# Side-chain choices in a minibinder for a Nudix hydrolase domain

Target, a Nudix hydrolase domain-containing protein from Actinomycetes: MSGLDENEWPVDADGYPHRQAARVILFDENGRLLLAKGHDRDQPERQWWFTIGGGIMEGENPAEAACRELFEETGIVLEPDALVGPVIYREATFDFLSITAKQDEWFFIAHTQRVTLNNDGWTDLERDVIDEQRWWDLDELAQRALNGEVYPLNLANLAQSWVNGWDGQLHRIRESSACQGSAEE

Starting minibinder, 89 residues: GPITLSGAKRLGAEALKALSAVSRKHGETDEVQEMYSAAREAIVQYRGIKPAVQRAGRPPTPEQQRRLDELASIERGVLRRAREALARQ

Computed backbone of the complex, before any changes:
């Protein structure tokens, strides 16, 4: 029934599996943004793009988790104090076929030199949820967001405003990102 | 008891946190690079095991458990080395 690890997704006071997550809005030297592509296992044609990141573990602050997830997913090493933010706090609701889950996400900005992505860990992975990673030109990403799924929904516009620096304002976002395939039953 | 999938994940996170602190204190020395290489190896092994264990919905097989124990040994080694490096001047 549940595809969610209950150690990673403890049940909150309202009865929902609920985790805290940290994510990285990562720019290269040309202002391109690194995103990962996922797909719905039950509807493989349903695909979306999202930032690098994942769950915050006990004993981590959000910046530490963001750096750990970046290293795990890409091999890129950054120190937590190289991150700017948090710049977005996103409350996401996922409506899967049999369960509703929630994720509170802290987003940080970082800059790196563009490197060849290290795919060694990907050759050992099951291809259930992540298909590829890609450096996106932000103008192209904004066009993709008009007719495809990019999360957060306003990511391209926000990232464009921050390419040369963050204005210091935390954006608070509430989104339902899981009403895709399952909502159309 | 034997290491679990979630226990291995947590151990890896501790190791990386300690490594980050070493890198800040001592820089990107050859020792730090070696420790990151070992940590990456353990992450690769973890990702190779995770889907099969989670899909099965039951305890790891003896072979899966042996692989979990091996990657955990790598992670403990990295954590120990990082802590020793943090203790140096």

The site centres on a target helix where hydrophobic Phe71 sits beside charged Arg68 and Glu72, with Met57, Val77 and Glu79 on nearby loops. The binder faces it with helices 1 and 2. All structures and binding effects described here are computed, not measured.

Each candidate is made from, and compared with, the parent sequence, meaning the best design so far. Residues belong to the binder unless identified as the target's.

## 1. p.Lys17Phe/p.Gly48Lys

Q: Lys17 in helix 1 forms a salt bridge with target Glu64 and a hydrogen bond to the backbone of target Gly59. Gly48 in helix 2 has no steady partner. What happens with phenylalanine at 17 and lysine at 48?

A: The pair is expected to reduce affinity. No reliable binding pose emerges. Losing the polar contacts of Lys17 may matter, but the replacements cannot be judged separately.

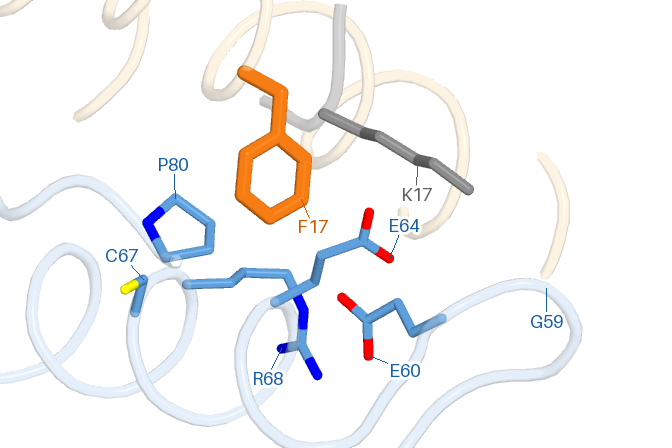
Binder p.Lys17Phe near target Gly59 and Glu64, with the old side chain gray, the new one orange and target residues blue. The close-ups each come from a single predicted structure, whose polar contacts are dashed; the text follows the consensus of the predictions, so the two can differ.

## 2. p.Ala39Leu

Q: Ala39 in helix 2 only grazes target Phe71. How does leucine compare?

A: It is expected to enhance affinity greatly, and this candidate becomes the parent sequence. Leu39 rests against target Phe71, probably burying ring surface that a methyl group cannot reach. That apparently outweighs the loss of hydrogen bonds from Lys17 and Arg40 to the target backbone at Gly59 and Glu72, respectively.

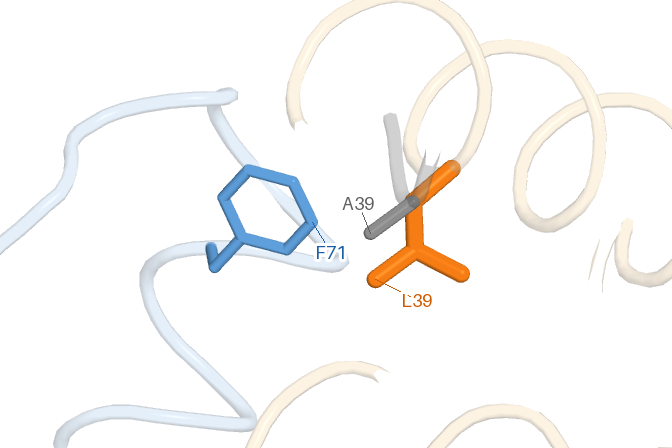
Binder p.Ala39Leu beside target Phe71.

## 3. p.Ile43Leu

Q: Ile43 in helix 2 lies against target Phe71 and Glu72. What does its isomer leucine do?

A: A large reduction in affinity is expected. Leu43 keeps the same partners, while Val44 and Arg47 now reach target Glu126 and Val129. However, Lys9 loses its salt bridge to target Glu72. Moving the side chain's branch point may alter how the helices settle.

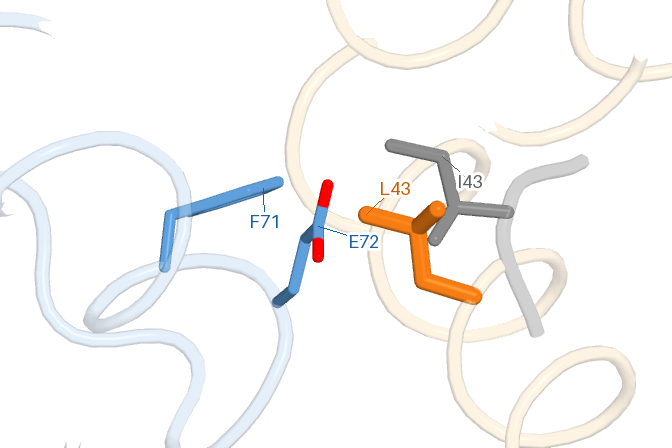
Binder p.Ile43Leu with target Phe71 and Glu72.

## 4. p.Leu16Asn/p.Arg40Gln

Q: Leu16 in helix 1 contacts target Arg68 and Phe71. Arg40 in helix 2 lies along target Phe71, Thr74 and Gly75, hydrogen-bonding to the threonine's backbone. What if both carry neutral amides?

A: This is expected to reduce affinity sharply, and the binder cannot be placed with confidence. Poorer coverage of target Phe71 is a plausible cause, though either replacement could be responsible.

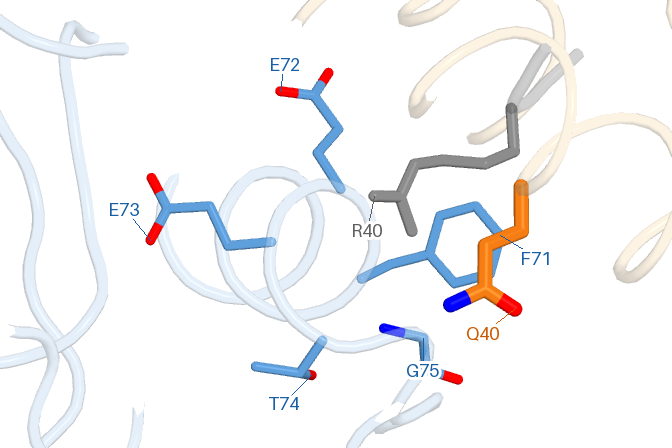
Binder p.Arg40Gln beside target Phe71 through Gly75.

## 5. p.Lys9Phe/p.Arg24His

Q: In helix 1, Lys9 touches target Met57 and forms a salt bridge with target Glu72, close to the like charge of target Arg68. Arg24 pairs with target Glu79. How do phenylalanine at 9 and histidine at 24 fare?

A: Expected affinity falls steeply. There is no dependable pose to inspect, but giving up positive charges that face glutamates is a likely cost.

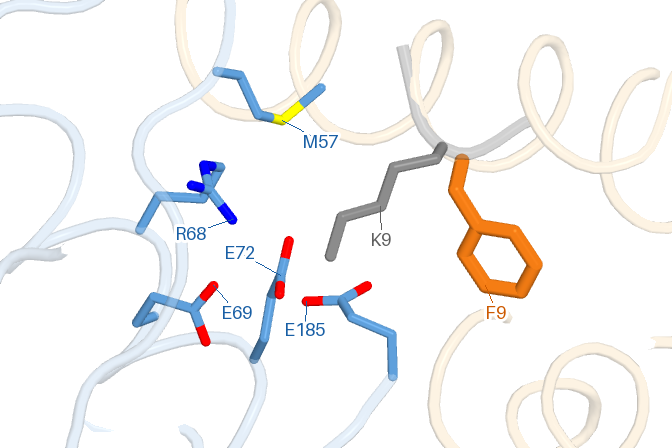
Binder p.Lys9Phe, laid onto the parent sequence's pose, near target Met57, Arg68, Glu69 and Glu72.

## 6. p.Arg40His/p.Pro51Arg

Q: Arg40 contacts target Phe71, Thr74 and Gly75, whereas Pro51, further along helix 2, has no consistent contact. What follows from histidine at 40 and arginine at 51?

A: Together they are expected to enhance affinity, and both enter the parent sequence. The binder shifts, with His40 nestling against target Phe71, Glu72 and Gly75 and hydrogen-bonding to their backbone. Arg51 finds no steady partner. Histidine may fit this spot better, but removing a helical proline or adding charge near an acidic surface could also help.

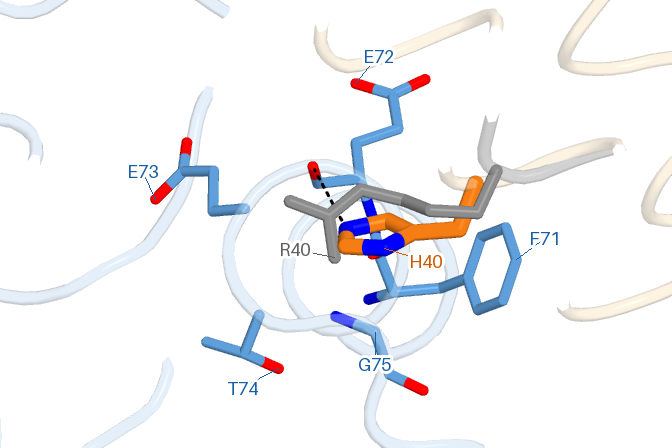
Binder p.Arg40His with target Phe71, Glu72 and Gly75.

## 7. p.Leu16Gln/p.Arg24Asp

Q: Leu16 meets target Arg68 and Phe71, and Arg24 forms a salt bridge with target Glu79. What do glutamine at 16 and aspartate at 24 change?

A: Affinity is expected to stay about level, and the parent sequence is retained. Gln16 keeps the leucine's partners. Asp24 puts a negative charge near target Glu79, but Ser20 gains a hydrogen bond to that glutamate, which may compensate.

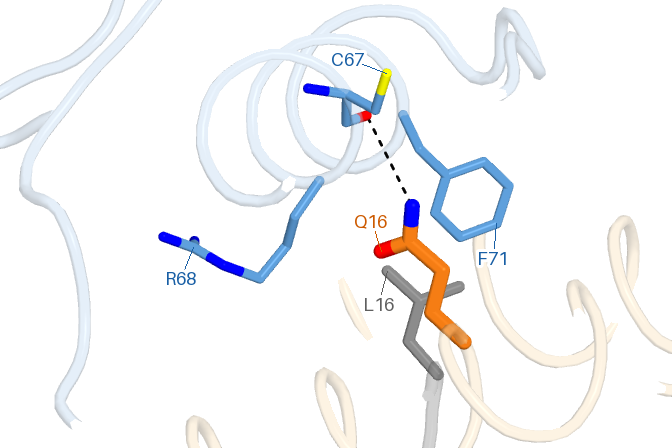
Binder p.Leu16Gln near target Cys67, Arg68 and Phe71.

## 8. p.Arg10Val/p.Arg24Tyr

Q: Arg10 in helix 1 leans on target Met57, while Arg24 pairs with target Glu79. What if they become valine and tyrosine, respectively?

A: The combination is expected to reduce affinity severely. Val10 still touches target Met57, but Tyr24 has no stable contact. Candidate 7 tolerated losing the same salt bridge, so that loss alone is an incomplete explanation. The charge or reach of Arg10 may matter too.

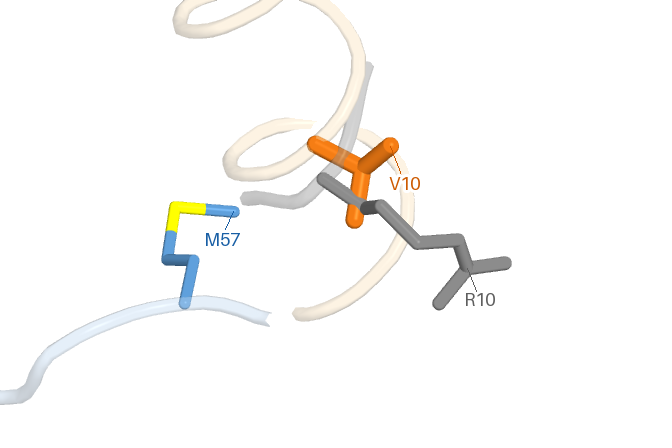
Binder p.Arg10Val beside target Met57.

## 9. p.Arg47Met

Q: Arg47 in helix 2 only brushes target Glu72, Glu73 and Glu185. How does methionine perform there?

A: Much lower affinity is predicted. Met47 makes no lasting contact, and the binder changes position. Arginine probably attracts this acidic cluster, since opposite charges can interact without close packing.

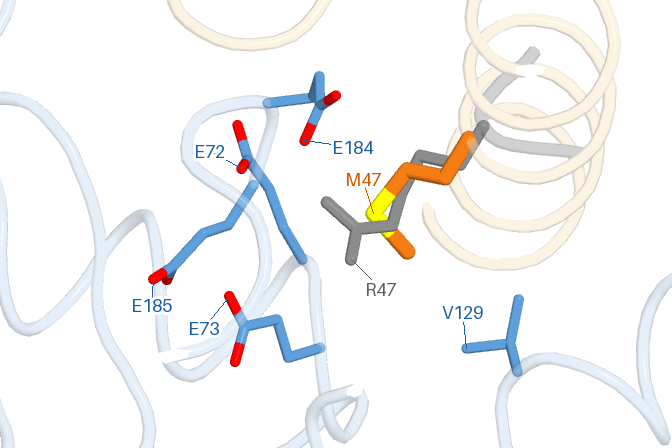
Binder p.Arg47Met near target Glu72, Glu73 and Glu185.

## 10. p.Tyr36Trp/p.His40Trp

Q: Tyr36 in helix 2 covers target Phe71 and Val77, and His40 hydrogen-bonds to the target backbone at Phe71, Glu72 and Gly75. What does tryptophan at both positions do?

A: It is expected to reduce affinity. Trp36 keeps the tyrosine's partners, Trp40 touches target Phe71, Thr74, Gly75 and Trp122, and Arg47 meets target Glu73. Of the histidine's hydrogen bonds, only that to target Phe71 survives, suggesting that extra bulk does not repay the lost polar fit.

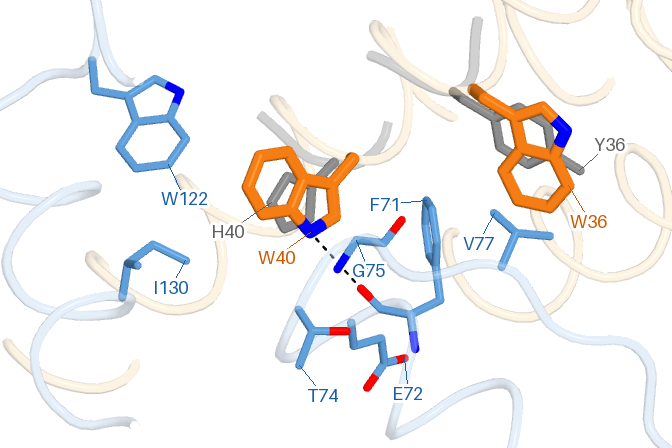
Binder p.Tyr36Trp/p.His40Trp among target Phe71, Gly75, Val77 and Trp122.

## 11. p.Lys9Met

Q: In the parent sequence, Lys9 touches target Met57, sits near target Arg68 and forms salt bridges with target Glu69 and Glu72. What is the effect of similarly sized, uncharged methionine?

A: This replacement is expected to reduce affinity greatly. Met9 still reaches target Met57, but the salt bridges vanish and the pose moves. Lysine's attraction to the glutamates seems to outweigh any repulsion from the nearby arginine.

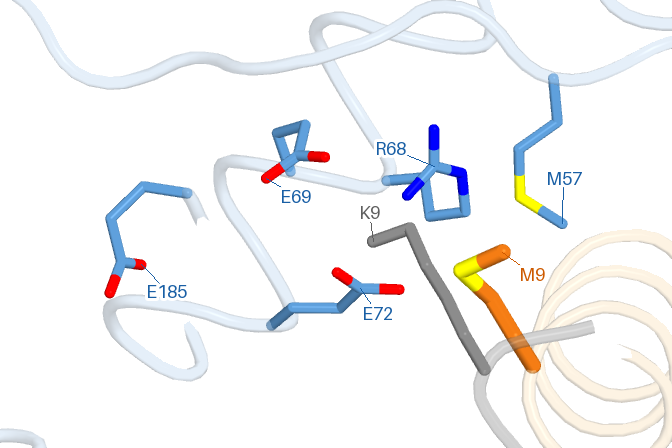
Binder p.Lys9Met with target Met57, Arg68, Glu69 and Glu72.

## 12. p.Gln54His

Q: Gln54 in helix 2 has no regular contact with the target. What happens with histidine?

A: Predicted affinity is essentially unchanged, so the parent sequence stands. His54 merely skims target Arg41 and is probably too peripheral to matter.

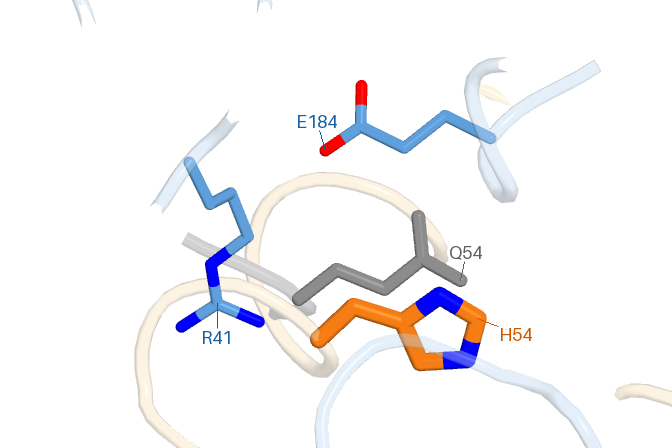
Binder p.Gln54His near target Arg41 and Glu184.

## 13. p.Tyr36Leu/p.Ile43Phe

Q: Tyr36 contacts target Phe71 and Val77, and Ile43 contacts target Phe71 and Glu72. How does leucine at 36 with phenylalanine at 43 compare?

A: Reduced affinity is expected. Both positions keep their partners and Arg47 gains contact with target Glu73, but His40 loses its hydrogen bonds to the backbone of target Phe71 and Glu72. Reshaping the neighbouring side chains may disturb the histidine's alignment.

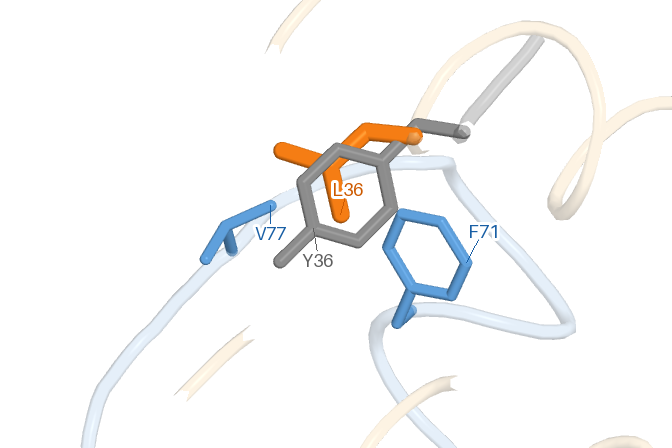
Binder p.Tyr36Leu beside target Phe71 and Val77.

## 14. p.Gln54Arg

Q: Gln54 lacks a steady target partner. What does positively charged arginine do here?

A: Little or no change in affinity is expected, and the replacement is not kept. Arg54 makes only glancing contact with target Glu185, suggesting that the value of a positive charge depends on its location.

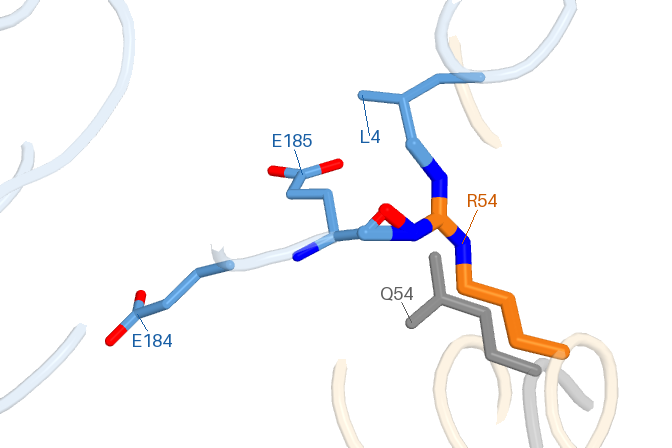
Binder p.Gln54Arg near target Leu4, Glu184 and Glu185.

## 15. p.Arg47Asn

Q: Arg47 sits just within reach of target Glu72, Glu73 and Glu185. What about short, polar asparagine?

A: Asparagine is expected to reduce affinity sharply. It holds no steady contact with the target. Since polar and hydrophobic neutral residues both fare poorly here, arginine's charge is the likely asset.

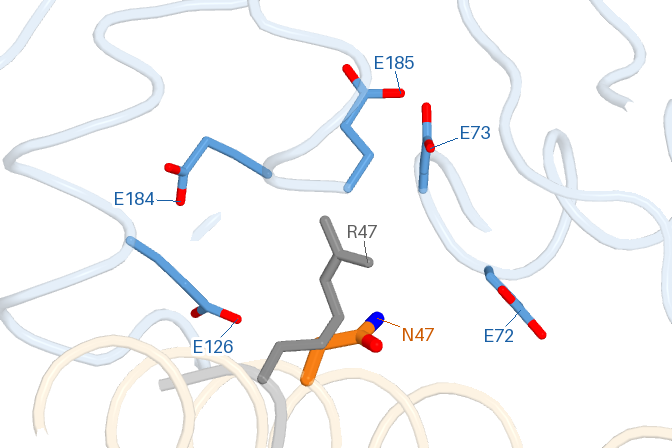
Binder p.Arg47Asn with target Glu72, Glu73 and Glu185.

## The resulting design

Candidate 6 is the best overall. It carries p.Ala39Leu/p.Arg40His/p.Pro51Arg, has a confidently modelled interface and is predicted to bind far better than the start.

Final sequence: GPITLSGAKRLGAEALKALSAVSRKHGETDEVQEMYSALHEAIVQYRGIKRAVQRAGRPPTPEQQRRLDELASIERGVLRRAREALARQ

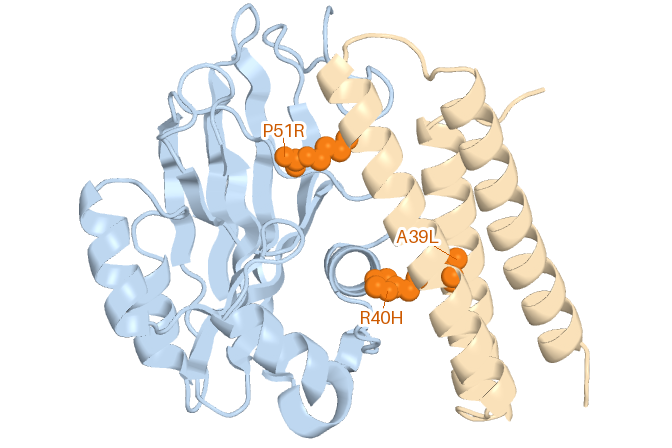
The whole final complex, with the target pale blue, the binder pale orange and side chains that differ from the start as orange spheres.

## What this target wants from a binder

The predictions favor close hydrophobic packing around target Phe71, supplied by Leu16, Tyr36, Leu39 and Ile43. Leucine is strongly preferred to alanine at 39, and isoleucine to leucine at 43. Alongside them, compact His40 hydrogen-bonds to the target backbone, although its predicted benefit is not separated from that of Arg51.

They also favor long, positive side chains at 9 and 47, facing the target's acidic patch of Glu69, Glu72 and Glu73. Lys9, Arg10 and Ala13 cover target Met57. Arg24 pairs with target Glu79, but can give way to aspartate when Gln16 accompanies it, and position 54 tolerates both replacements tried.

The predictions argue against neutralizing Lys9 or Arg47, and against packing changes that cost the salt bridges of Lys9 or the hydrogen bonds of His40, even when new contacts appear elsewhere.